Biochemist: The binder covers a mostly helical surface of bacterial adenylyl-sulfate kinase, where hydrophobic side chains lie among polar and charged ones.

The target is: MESEKKFVLWLTGLSGAGKTTLAQRLRQQLNGKETRVVHHLDGDEVRAASREKLGFSKEDRDKNIHLAIGLAKQYQEQGLHVIASFISPYKEHRQWGREWLTNYIEVFVHAPLEVCEERDTKGMYKKARQGAIAHFTGIDDPYEEPESPDIHLRTDILTVDECVKEILQYLEEREYEVRSEE

The starting minibinder is: DLKKLLEELDMLILMFEIQTKEFYEIVEEAEDSGDPKDFFESFKIYVRLFESSLKDIRKVLEKIKEEIEEEEQ

Structural biologist: Two binder helices make the contacts. All structures and effects here are computed, with no experimental confirmation.

Biochemist: Binder R48, on helix 2, hydrogen-bonds to target Q78. Does R48H help, hurt or do neither?

Structural biologist: It hurts predicted binding. Histidine only grazes Q78, probably lacking the reach for that bond.

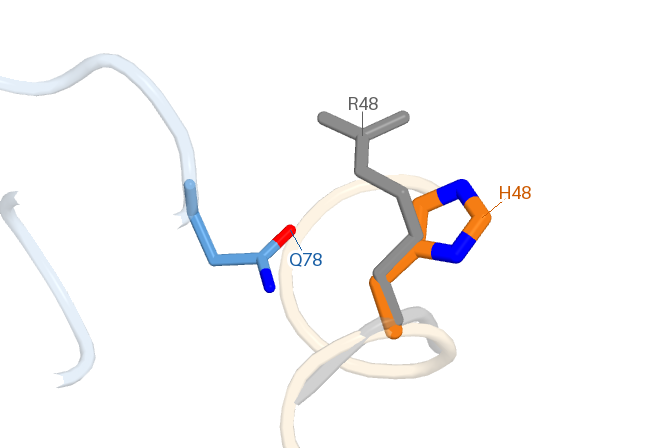
R48H near target Q78, with the old side chain gray, the new one orange and target residues blue. Dashes in these pictures mark polar contacts in a single prediction; some don't hold up in repeat predictions, and the text doesn't count them.

Biochemist: On helix 1, Q19 rests against target L71 and hydrogen-bonds to Q74. Does Q19N leave binding unchanged?

Structural biologist: No, predicted binding goes up, making this the current lead. The shorter amide seems well placed, bonding to both Q74 and Y75. Binder Y46 also takes over from E22 in bonding to target Y75.

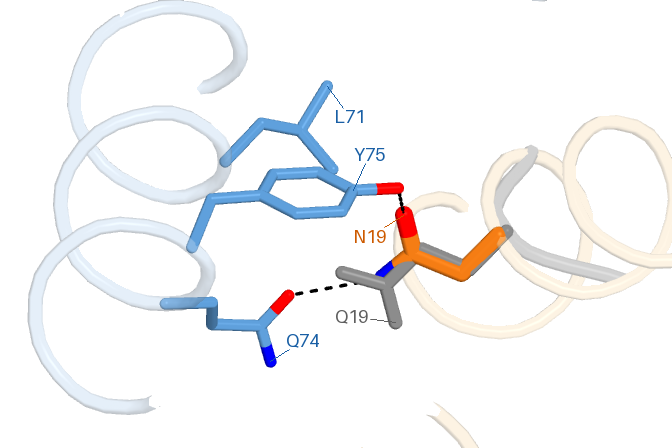
Q19N with target L71, Q74 and Y75.

Biochemist: L49, on helix 2, sits against target Y75 and Q78. Is complex formation favoured or disfavoured by L49F?

Structural biologist: Strongly disfavoured in the prediction. Phenylalanine adds contact with target Q74, but binder Y46 stops packing against Y75. The ring may fit less well than leucine.

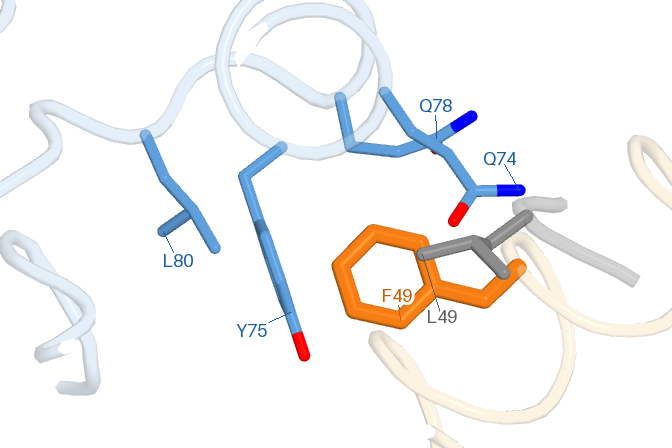
L49F with target Q74, Y75, Q78 and L80.

Biochemist: S42, on helix 2, brushes target R36. Does S42D cost us anything?

Structural biologist: No cost; predicted binding holds, and the current lead stays. Aspartate forms a salt bridge with R36, perhaps offset by binder D38 now lying near target E34, a like charge.

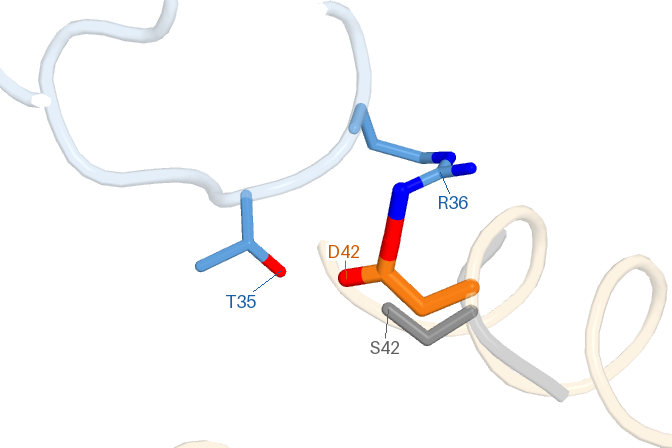
S42D with target T35 and R36.

Biochemist: M15 lies across target L67, G70, L71 and Q74, D38 skims K33 and T35, and L49 meets Y75 and Q78. Is M15Q+D38Q+L49N a gain-of-binding mutant?

Structural biologist: No, it loses a great deal of predicted binding. Binder Q15 lets go of target Q74, Q38 only brushes E34, and N49 trades its neighbours for Q74. Making two hydrophobic contacts polar is a plausible cause, though no edit is isolated.

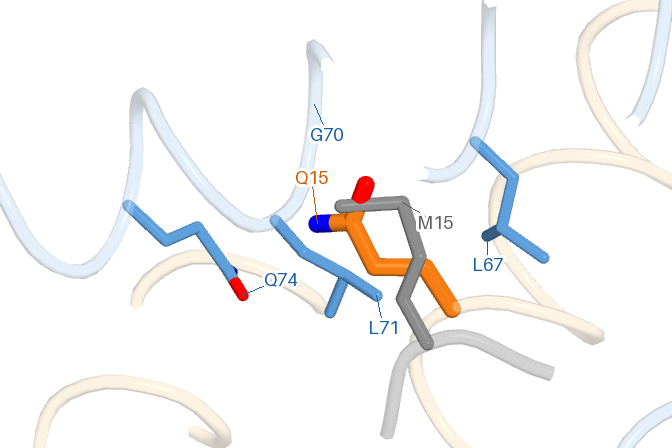
M15Q with target L67, G70, L71 and Q74.

Biochemist: On helix 2, Y46 packs against and hydrogen-bonds to target Y75, S52 grazes Q78, and S53 bonds to Q74. Should Y46N+S52W+S53I go into affinity maturation?

Structural biologist: No; it is predicted to undermine binding badly. The mutant has no reliable placement, so its contacts cannot be read. Lost hydrogen bonds or added bulk could be responsible.

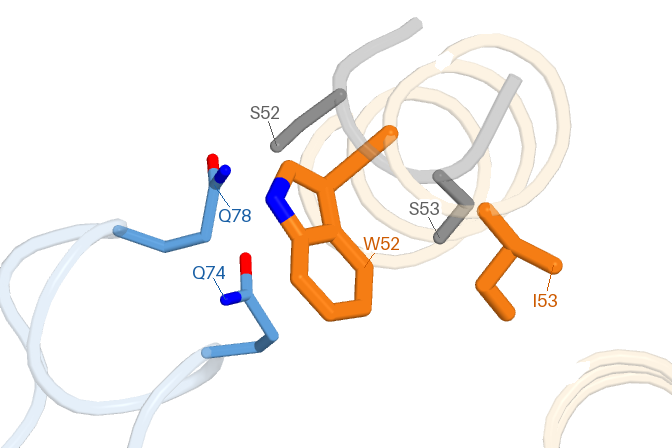
S52W and S53I with target Q74 and Q78.

Biochemist: N19 bonds to target Q74 and Y75, E22 touches H39 near E45, and D38 skims K33 and T35. How do you rate N19Y+E22H+D38H?

Structural biologist: It hurts predicted binding severely, and the binding geometry is again uncertain. Tyrosine may be too large for the asparagine's place, but the edits cannot be separated.

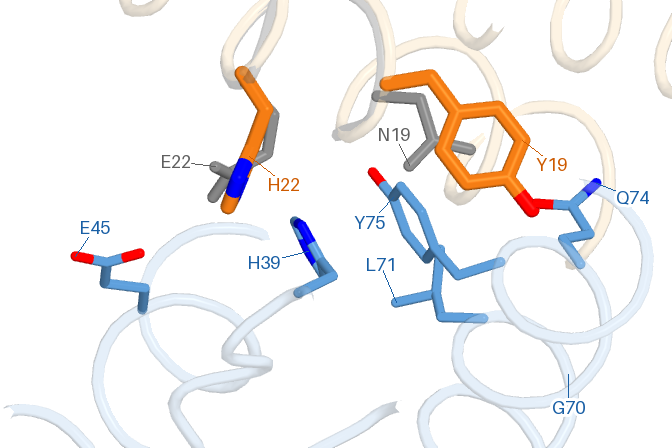
N19Y and E22H, laid onto the current lead's pose, with target H39, E45, Q74 and Y75.

Biochemist: Besides those N19 and E22 contacts, binder I45 rests on target Q78 and L80. Does N19T+E22L+I45M leave binding unchanged?

Structural biologist: No, predicted binding goes down. Binder L22 meets target E45 and M45 meets H39 and L80, while T19 merely grazes L71. Both N19 hydrogen bonds disappear, as does the one from binder Y46, which may outweigh relieving the charge repulsion.

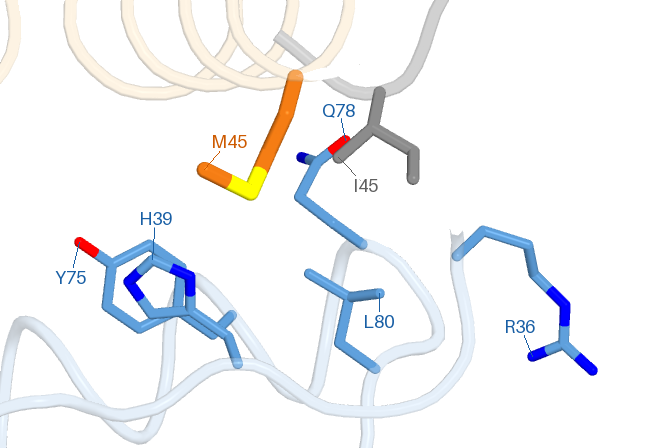
I45M with target R36, H39, Y75, Q78 and L80.

Biochemist: E22 adjoins target H39 and E45, I45 touches Q78 and L80, and L49 touches Y75 and Q78. Does E22Q+I45M+L49Y favour the complex?

Structural biologist: It is heavily disfavoured in the model. Binder Q22 makes only glancing contacts, M45 keeps just target L80, and both Y49 and Y46 lose target Y75. This resembles L49F, although the other edits may contribute.

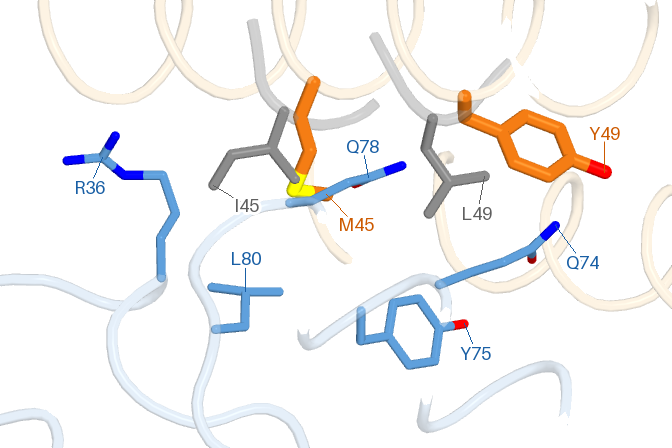
L49Y and I45M with target Q74, Y75, Q78 and L80.

Biochemist: Does L49H alone, replacing that leucine against target Y75 and Q78, cost us anything?

Structural biologist: Yes, much predicted binding is lost. Like phenylalanine, histidine touches target Q74, Y75 and Q78 while binder Y46 loses its packing. The site appears to prefer leucine's branched, nonpolar shape.

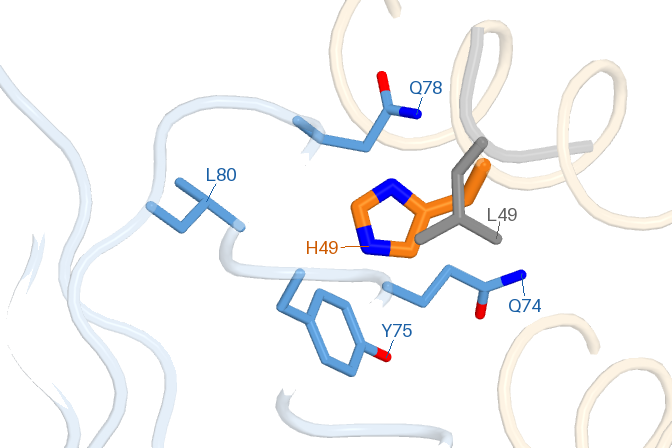
L49H with target Q74, Y75, Q78 and L80.

Biochemist: D38, on helix 2, only skims target K33 and T35. Is D38Y a gain-of-binding mutant?

Structural biologist: No, it is predicted to be neutral and is not kept. Tyrosine brushes target R27 and the K33 to R36 stretch, apparently too lightly to matter.

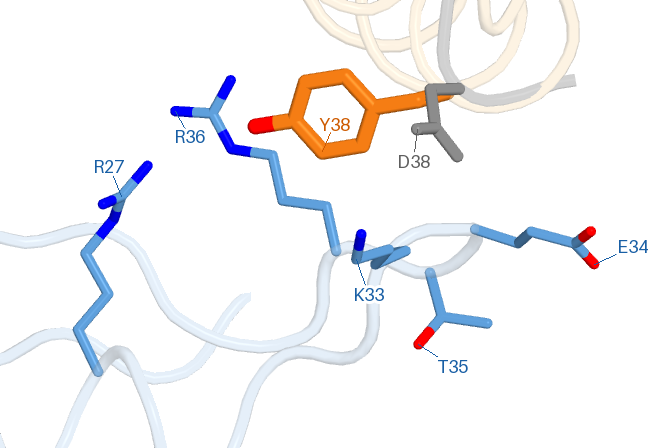
D38Y with target R27, K33, E34, T35 and R36.

Biochemist: L14 touches target S50 and L67, N19 bonds to Q74 and Y75, and D38 grazes K33 and T35. Should L14I+N19M+D38E go into affinity maturation?

Structural biologist: No; it is expected to weaken binding. Binder I14 keeps only target L67, E38 stays peripheral, and D56 replaces S53 in bonding to target Q74. Binder M19 touches Y75 without the amide's hydrogen bonds, a likely contributor.

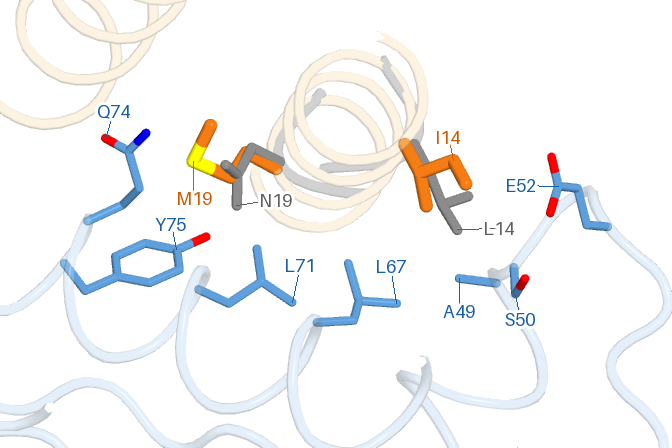
L14I and N19M with target S50, L67, Q74 and Y75.

Biochemist: I18, on helix 1, contacts target A49, L67 and L71, while S42 brushes R36 and S52 brushes Q78. How do you rate I18F+S42D+S52A?

Structural biologist: It helps predicted binding and becomes the current lead. Binder F18 spreads over target L41, E45, V46, A49 and L71, D42 pairs with R36, and A52 still grazes Q78. Binder D10 gains a salt bridge to target K63, though Y46 loses its bond to Y75. S42D alone was neutral, so I suspect the ring's wider hydrophobic coverage, but I18F is not isolated.

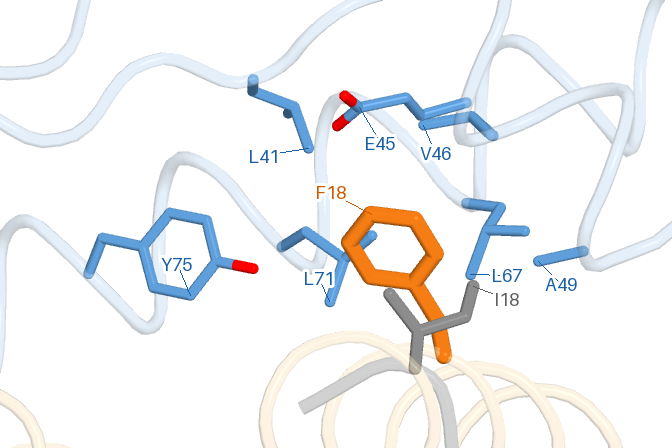
I18F with target L41, E45, V46, A49, L67 and L71.

Biochemist: K21, on helix 1, now leans on target A49. Does K21W leave binding unchanged?

Structural biologist: Yes, essentially unchanged in the prediction, so lysine stays. Tryptophan adds contact with target E45, and binder E22 bonds to target H39. Those contacts do not explain the flat result.

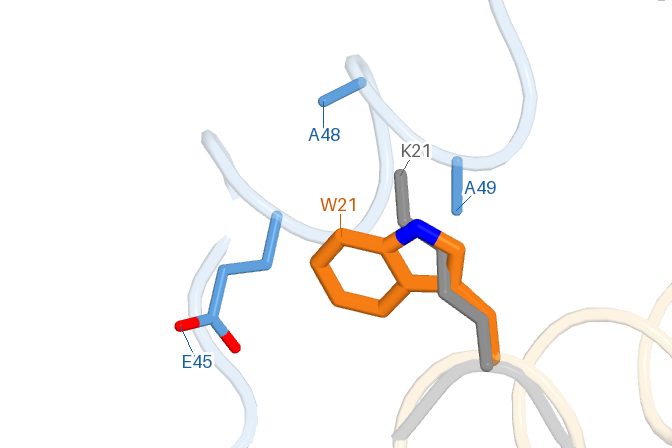
K21W with target E45, A48 and A49.

Biochemist: L14 now meets target K53 and K63, while Y46 grazes H39 and R48 grazes Q78. Does L14I+Y46L+R48Q favour the complex?

Structural biologist: It is strongly disfavoured computationally. Binder I14 shifts to target L67, L46 brushes Y75, Q48 brushes Q78, and D38 loses a backbone hydrogen bond to R36. Both L14I and an arginine replacement appeared in earlier setbacks, so either could matter.

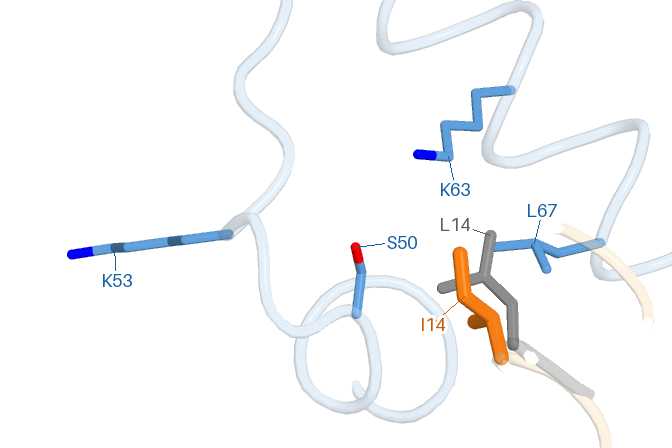
L14I with target S50, K53, K63 and L67.

Biochemist: Does Y46F alone, at that light contact with target H39, cost us anything?

Structural biologist: No cost; modelled binding holds, and the current lead stands. Phenylalanine settles against H39, suggesting the hydroxyl is dispensable in this background.

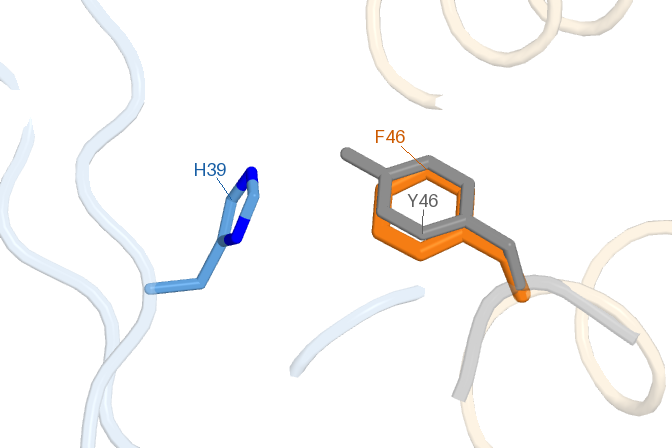
Y46F beside target H39.

Biochemist: E22 lies near target E45, binder F39 has no lasting target contact, and R48 grazes Q78. Is E22F+F39M+R48N a gain-of-binding mutant?

Structural biologist: No, predicted binding falls steeply. Binder F22 meets target H39, M39 makes no lasting contact, and N48 brushes Q78. Binder D38 and I45 lose interactions with target R36, and F18 leaves E45. Helix 2 may be sitting differently, but no single edit can be blamed.

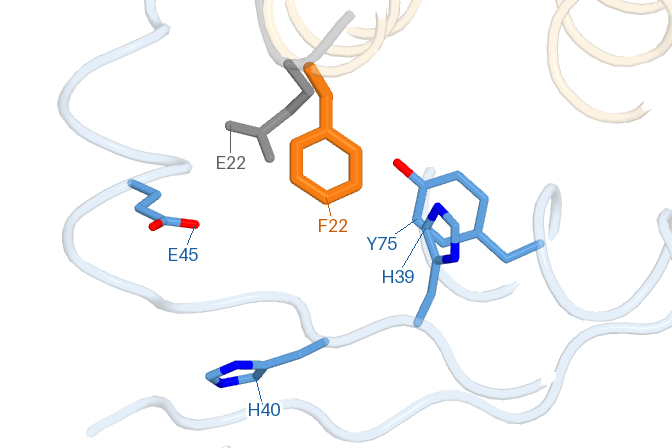
E22F with target H39, H40, E45 and Y75.

Biochemist: Which design comes out best?

Structural biologist: The one carrying I18F+Q19N+S42D+S52A, which has a confidently modelled interface and better predicted binding than the start.

Its sequence is: DLKKLLEELDMLILMFEFNTKEFYEIVEEAEDSGDPKDFFEDFKIYVRLFEASLKDIRKVLEKIKEEIEEEEQ

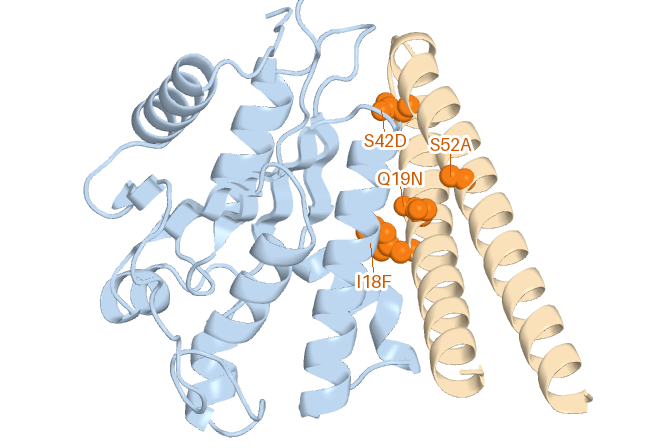
The final complex, with the target pale blue, the binder pale orange and the changed side chains as orange spheres.

Biochemist: What does this target want from a binder?

Structural biologist: The predictions favour hydrophobic coverage from helix 1, with M11 and M15 over target L67 and F18 reaching L41, V46 and L71. Target Q74 and Y75 suit a short amide at binder position 19, with S53 also bonding to Q74. On helix 2, they favour leucine at 49, with I45 against target L80. Binder D10 and D42 complement target K63 and R36, though the latter pair brings no clear gain alone.

Binder positions 21 and 38 tolerate large aromatics, and 46 accepts phenylalanine. Avoid rings at 49, and be wary of replacing N19, R48 or L14. Even E22, despite its like-charged neighbour, is best left for now, since every combination replacing it lowers predicted binding.